The target is a SAM-dependent methyltransferase from Erysipelothrix sp., or possibly one domain of it. The binder is a 91-residue miniprotein.

Target sequence: MALSLRLESIISLIKPANLLVDIGTDHGLLLIECVNQNIISYGIGIDNKKGPLAIAQRNINNANLDDRISLLLSEGATSLTTKADTWVIAGLGGETILEIIEQSLDKAQALKQLVLAPHSKIDLVRKQLALLGFTIEEELLVEDDKFYIILSVHYDGLSKELSLRDQLLGKLPKDATYYKYIIDLINKLSDIIEKQSIPNKYYQEVLEIFNQEFYSNQQDQKGLEN

Starting binder: MSKEMEEILKAAEELYKKYGNELSKKILKRLEESKNDEKKFKKVAAEILGEINGEAFLNKDYRKFMQIILKNVKGLKPFKKDGKLKFKYEE

Backbone model:
């Protein structure tokens, strides 16, 4: 089965584990692939809706993995009683991911690895994880139909306040894709600024942060006031 | 010529058509002169990225042109020279 680049990239960050829990499982595909690649021994797929779980169950049956992968109807990890090595939470908004973690914080703190792929509010996710005592060990930036960020995270109890730059850009590798992403961020921010009737000092600060990543910090940066 | 190279050339033509200035003309000329050698074309495209990044901050059409190069040329490696972001092409 051909995997999306996003799914392949999520799997690439998953460390070998005995039990992986996929919260918000989409048809069970991540779990099936992780078992088939011998990355994990067992999986639990969680969703709060019966429809997605019914599709996942059929896919698990068709893969002959009923003895390795089980499903749980739950709001996040609130009904999870099994101690896992790893959680994956992907395809959800950043605020929802943070709610799932905070509602089951003691379980999240016990994990060896937490792999997150929020589709929004990445700055809030980084900020709150650091405040909660989680450390982001690795980040991937992937371009498919849009830009996706994937975080590999663990708990160490060392609460931190991240700078605004680290909230916005984190530890993303500074390759060619990174600079494509920075240009995309500048374009979106510039569109927002153009539509505002009153200047916003926060947006100007963010734009300067992006400028320092992409353009020279030399004095020949003319026209910045626009 | 590859589809990727054609997209870059089309974008350079559109920049020159819109602005008609020395920069847009030079960009188009350099890319056109290298179009029969894919490796040379990609090296030229990488050099152009570094030369126009200041313009990309000021002008969204040049930002879009940079995105087109970054999309269509694999093997681009960013580096800093004299505090300025540059790119090189490596196979």
């Amino acid at each position: 089965m051909a995997l999306s680049l996003r799914l392949e990239s999520i799997i690439s960050l998953i460390k070998p584990a005995n039990l992986l829990v996929d919260i918000g499982t989409d048809h069970g595909l991540l779990l099936i692939e992780c078992v088939n690649q011998n990355i994990i021994s067992y999986g639990i797929g969680i969703d709060n809706k019966k429809g997605p779980l019914a599709i996942a169950q059929r896919n698990i049956n068709n893969a002959n993995l009923d003895d390795r992968i089980s499903l749980l109807l739950s709001e996040g990890a609130t009904s999870l009683t099994t101690k896992a090595d790893t959680w994956v939470i992907a395809g959800l908004g950043g605020e929802t991911i943070l709610e799932i973690i905070e509602q089951s914080l003691d379980k999240a703190q016990a994990l060896k690895q937490l792999v997150l792929a929020p589709h929004s509010k990445i700055d809030l996710v980084r900020k709150q994880l650091a405040l909660l005592g989680f450390t982001i060990e690795e980040e991937l930036l992937v371009e498919d139909d849009k830009f996706y960020i994937i975080l590999s995270v663990h708990y160490d109890g060392l609460s931190k306040e991240l700078s605004l730059r680290d909230q916005l850009l984190g530890k993303l590798p500074k390759d060619a894709t990174y600079y494509k992403y920075i240009i995309d961020l500048i374009n979106k921010l510039s569109d927002i600024i153009e539509k505002q009737s009153i200047p916003n000092k926060y947006y100007q600060e963010v734009l300067e942060i992006f400028n320092q990543e992409f353009y020279s910090n030399q004095q020949d940066q003319k026209g910045l006031e626009n | 010529m590859s589809k990727e190279m054609e997209e870059i050339l089309k974008a350079a033509e559109e920049l020159y058509k819109k602005y008609g200035n020395e920069l847009s003309k030079k960009i188009l000329k350099r890319l056109e002169e290298s179009k029969n050698d894919e490796k040379k074309f990609k090296k030229v495209a990488a050099e152009i990225l570094g030369e126009i990044n200041g313009e990309a901050f000021l002008n969204k059409d040049y930002r879009k042109f940079m995105q087109i190069i970054l999309k269509n040329v694999k093997g681009l490696k960013p580096f800093k020279k004299d505090g300025k972001l540059k790119f090189k092409y490596e196979e």

The site is mostly helical and spans two stretches of the target, around Lys174 to Asp191 and Asn211 to Gln221. It mixes nonpolar and aromatic side chains, such as Tyr179, Ile183, Phe214 and Tyr215, with polar ones such as Asn187. Every structure and outcome here is computed, and none is measured. Each mutant is compared with the parent sequence, meaning the best design so far.

## Position 63

How does Arg63 to Tyr compare with the parent sequence? It is predicted to do far worse. The binder's Arg63 lies in helix 5, resting against the target's Ile183 and Ile186 and hydrogen bonding to Asn187. With tyrosine, no reliable complex emerges. A rigid ring probably cannot copy arginine's combination of flexible stem and polar tip.

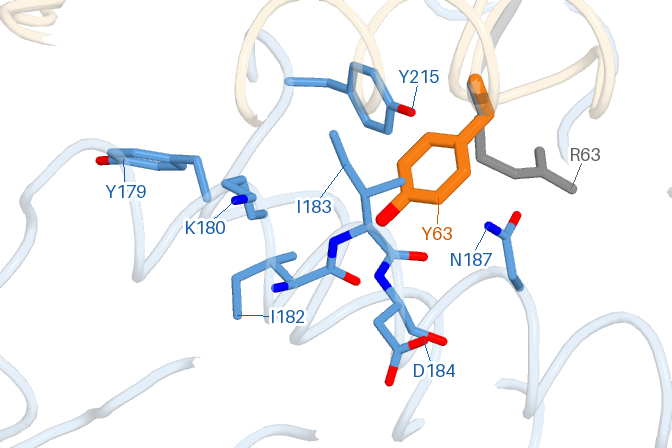
Arg63 (gray) to Tyr (orange), overlaid on the parent's pose, with target residues including Ile183 and Asn187 in blue. In every panel, a dashed line is a polar contact in that particular model; the text counts only contacts that most of the models share.

## Position 67

Is Gln67 to Asn likely to hurt the interaction? Yes, severely, the prediction says. One turn further along helix 5, Gln67 touches the target's Ile183 and also hydrogen bonds to Asn187. The mutant has no dependable placement on the target. Asparagine keeps the amide but is one carbon shorter, which suggests that reach matters.

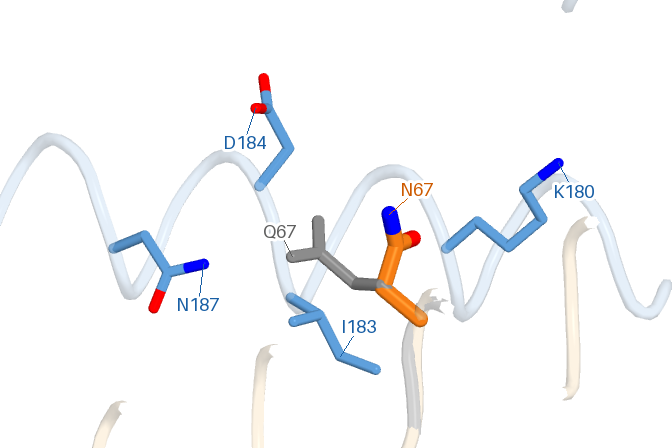
Gln67 to Asn on the parent's pose, near target Ile183 and Asn187.

## Position 53

Does Asn53 to Pro undermine what the parent sequence does well? No, it is predicted to build on it. In a binder loop, Asn53 lies against the target's Phe214 and Tyr215, whereas proline makes no lasting contact. The binder shifts, and its Phe57 trades the target's Asn211 for Ile186 and Phe214. Proline may stiffen the loop in a way that gives this ring greasier neighbors. Pro53 is carried forward.

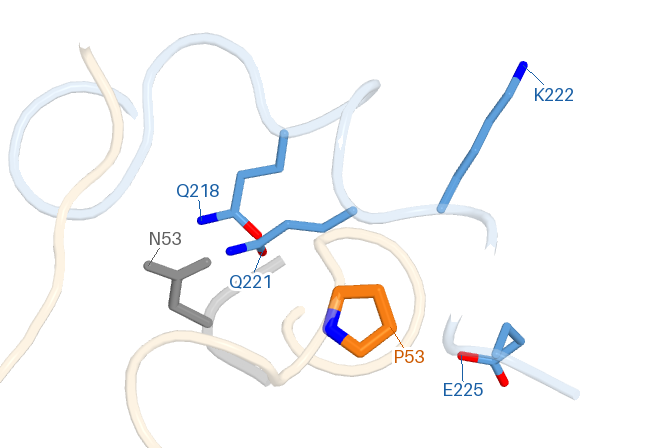
Asn53 to Pro, with the old binder laid onto the new pose, near target Gln218 and Gln221.

## Position 22

Does Glu22 to Arg make binding tighter, looser or the same? About the same, by prediction. Glu22, in helix 2, has no steady partner on the target. Arginine reaches the target's Glu225, while the binder's Lys84 stops packing against Asp220. A new contact at the margin apparently adds little, and the parent sequence stays.

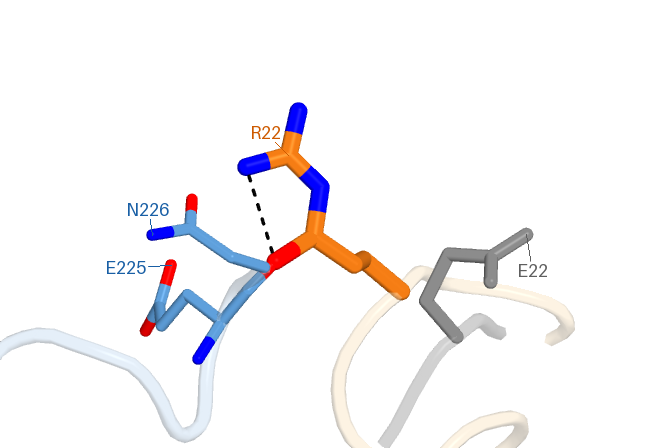
Glu22 to Arg, beside target Glu225 and Asn226.

## Position 70

Would Leu70 to Val make the binder better? Probably not; the modelled result is far worse. Leu70, in helix 5, leans on the target's Lys180, whose long stem offers a nonpolar surface. With valine, the binder finds no convincing position. The smaller side chain may fall short of that surface.

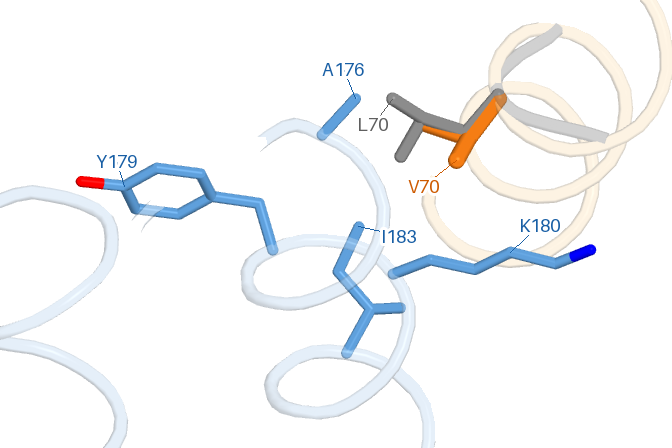
Leu70 to Val on the parent's pose, near target Ala176 and Lys180.

## Positions 57, 70 and 85

How does a mutant combining Phe57 to Val, Leu70 to Lys and Leu85 to Phe measure up? It is expected to fall far below the parent sequence. Phe57 in helix 4 covers the target's Ile186, Phe214 and Tyr215, Leu70 meets Lys180, and Leu85 in strand 2 meets Tyr179 and Phe214. No trustworthy complex remains. Lost bulk, like charges and crowding are all plausible causes, but we cannot separate them.

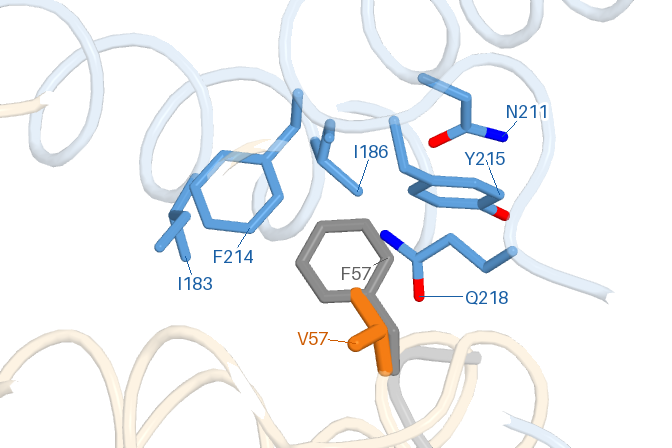
Phe57 to Val on the parent's pose, near target Ile186, Phe214 and Tyr215.

## Position 50

Might Gly50 to Asp harm the interaction? Yes, the computed loss is large. Gly50 sits in helix 3 without a stable target contact, yet the mutant cannot be placed with confidence. Contacts do not explain this, though the binder's own fold may lack room for aspartate.

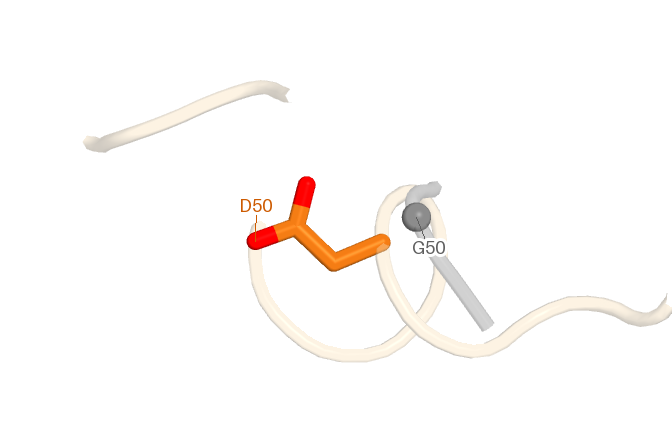
Gly50 to Asp on the parent's pose, with no target residue close enough to draw.

## Methionine at position 50

Does Gly50 to Met erode the parent's strengths? Yes, it is predicted to do so badly. Replacing this noncontacting glycine again leaves the complex uncertain. Since both a charged and a nonpolar side chain fare poorly, the likelier problem is size or backbone geometry.

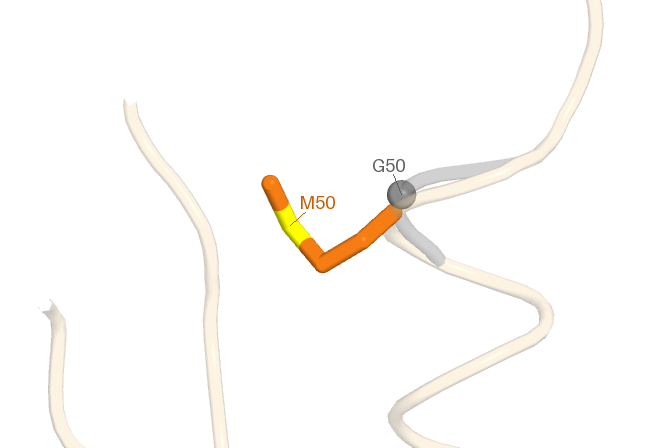
Gly50 to Met on the parent's pose, with no target residue within drawing range.

## Position 86

What is the verdict on Lys86 to Thr: tighter, looser or unchanged? Much looser, in the prediction. Neither residue holds a target contact from this spot in strand 2. The binder's Lys84 loses its packing on the target's Asp220, but that also happens harmlessly with Arg22, so the contacts leave the drop unexplained.

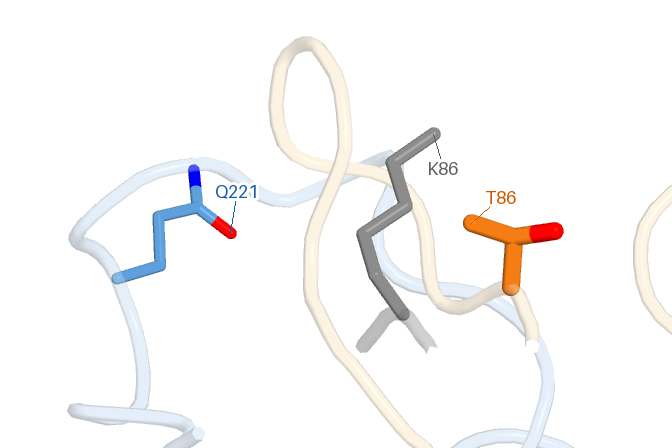
Lys86 to Thr, near target Gln221.

## Position 23

Would Leu23 to Ala improve the binder? Probably not; it is modelled as worse. Neither side chain engages the target steadily from helix 2, and the drop comes despite a new hydrogen bond from the binder's Gly54 backbone to the target's Tyr215. Leucine may support the binder's own packing.

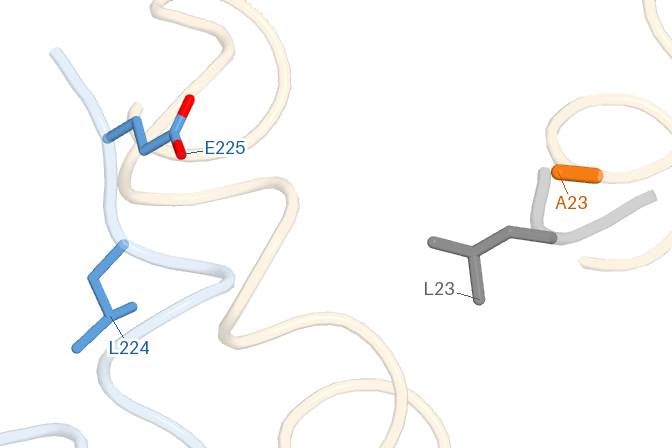
Leu23 to Ala, near target Leu224 and Glu225.

## Position 67 alongside Pro53

How does Gln67 to Asn perform now that the parent sequence carries Pro53? It is predicted to lag far behind. Here Gln67 hydrogen bonds to the target's Lys180 backbone as well as Asn187, and still touches Ile183. Asparagine again yields no credible complex, strengthening the case for glutamine's length.

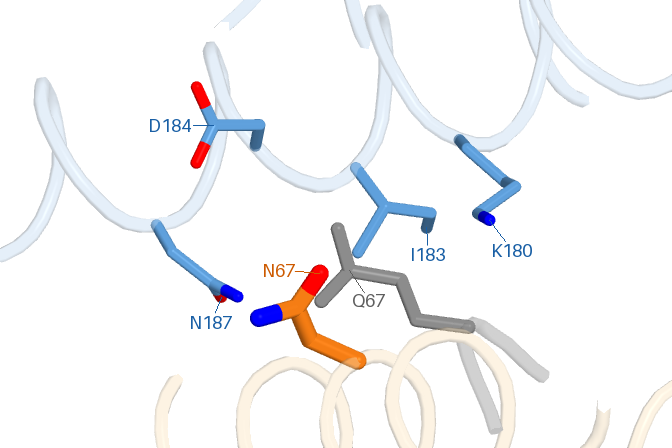
Gln67 to Asn, among target Lys180, Ile183 and Asn187.

## Position 57

Should we expect Phe57 to Trp to hurt the interaction? Yes, the predicted damage is large. Phenylalanine spans the target's Ile186, Phe214 and Tyr215, but tryptophan retains only Phe214. The binder moves, and its Lys84 no longer packs on the target's Asp220. The bigger ring seems too bulky for this space.

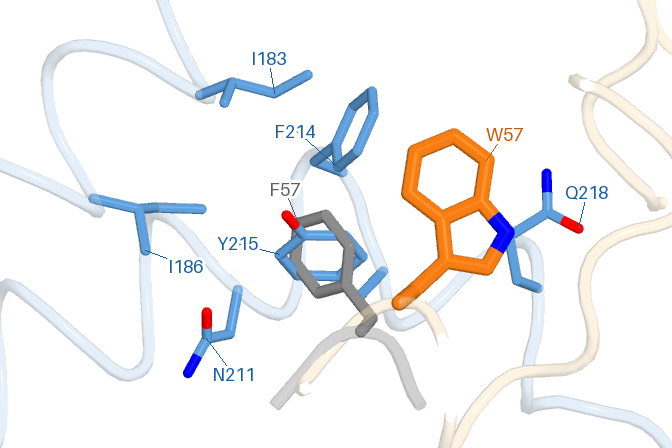
Phe57 to Trp, near target Ile186, Phe214 and Tyr215.

## Position 84

Does Lys84 to Glu undercut the parent sequence? No, it is computed to improve on it. Lys84, in strand 2, forms a salt bridge with the target's Asp220, and glutamate gives up that contact without finding another. Exposed salt bridges often contribute little, which may explain why this one is dispensable, though not why the design gains. Glu84 is carried forward.

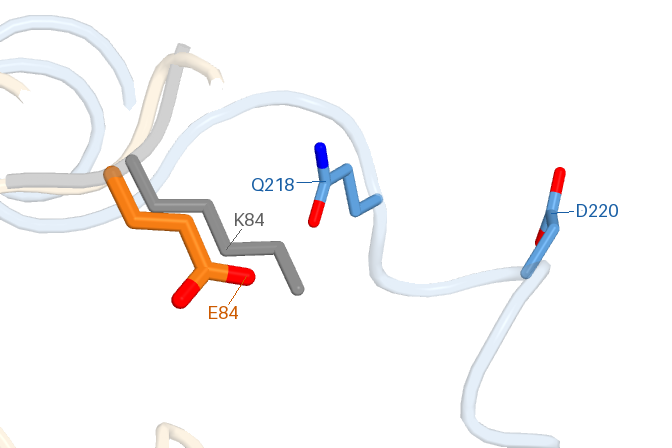
Lys84 to Glu, near target Gln218 and Asp220.

## Positions 57, 71 and 85

Do Phe57 to Asn, Lys71 to Gln and Leu85 to Ser together tighten binding, loosen it or leave it alone? They are predicted to loosen it greatly. Phe57 now contacts the target's Ile183, Ile186, Phe214 and Tyr215, Leu85 contacts Tyr179 and Phe214, and Lys71 in helix 5 only grazes Lys180. The mutant has no well-defined docking. Small polar groups probably suit this greasy surface poorly, though no single mutation can be blamed.

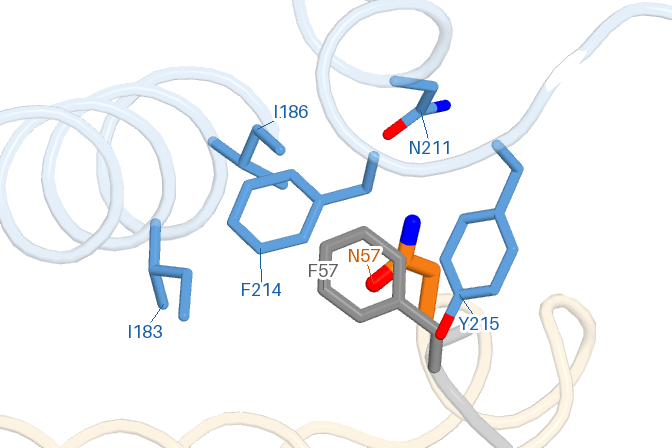
Phe57 to Asn on the parent's pose, near target Ile183, Ile186, Phe214 and Tyr215.

## Positions 54, 70 and 72

Would Gly54 to Tyr, Leu70 to Ile and Asn72 to Asp make a better binder? Probably yes, according to the prediction. Gly54, in helix 4, merely brushes the target's Tyr215, while tyrosine settles against both Asn211 and Tyr215. Ile70 preserves leucine's current contacts with Ala176 and Lys180, and position 72 in helix 5 has no steady target partner either way. The added ring is a tempting explanation, but the credit belongs to the set, and all three are kept.

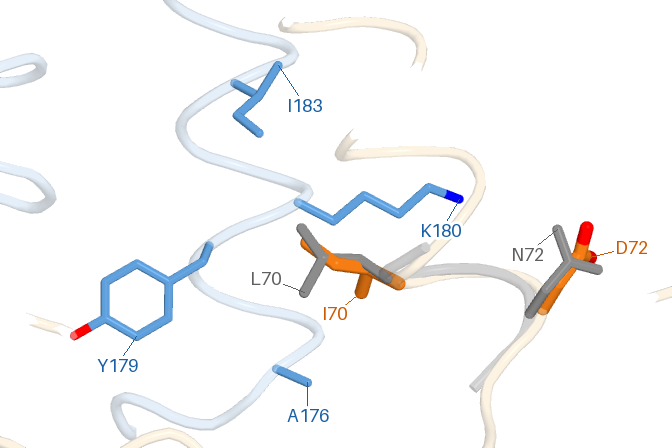
Leu70 to Ile and Asn72 to Asp, near target Ala176 and Lys180.

## What the target wants

The best design carries Pro53, Tyr54, Ile70, Asp72 and Glu84. It is predicted to be far better than the start, with a confidently modelled interface.

Final binder: MSKEMEEILKAAEELYKKYGNELSKKILKRLEESKNDEKKFKKVAAEILGEIPYEAFLNKDYRKFMQIIIKDVKGLKPFKKDGELKFKYEE

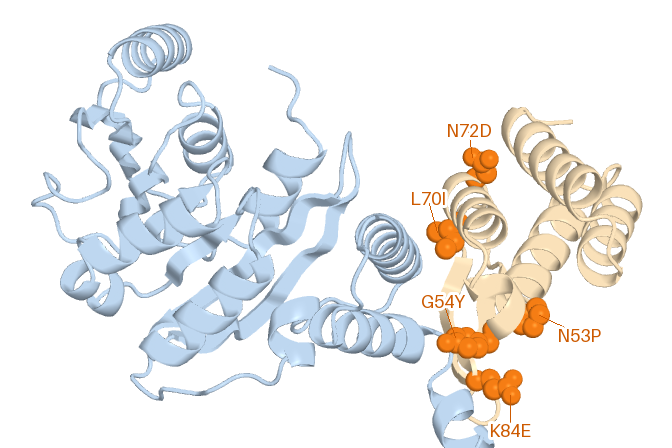
The final complex, with the target pale blue, the binder pale orange and the changed side chains as orange spheres.

The predictions favor well-fitted nonpolar cover for the target's Tyr179, Ile183, Ile186, Phe214 and Tyr215. The binder supplies it through Phe57, Tyr54, Met66, Pro78, Leu85 and Phe87, with leucine or isoleucine at 70 against Ala176 and Lys180. Long polar side chains suit helix 5, where Arg63 reaches the target's Asn187 and Gln67 the Lys180 backbone. Binder Lys60 pairs with target Asp191, and Lys80 with Ser216, though neither is tested by mutation.

Away from direct contact, the predictions favor Pro53 and Glu84, and keeping Gly50, Leu23 and Lys86. They argue against enlarging the ring at 57, shortening 67 or 70, putting tyrosine at 63, or preserving the salt bridge to the target's Asp220 for its own sake.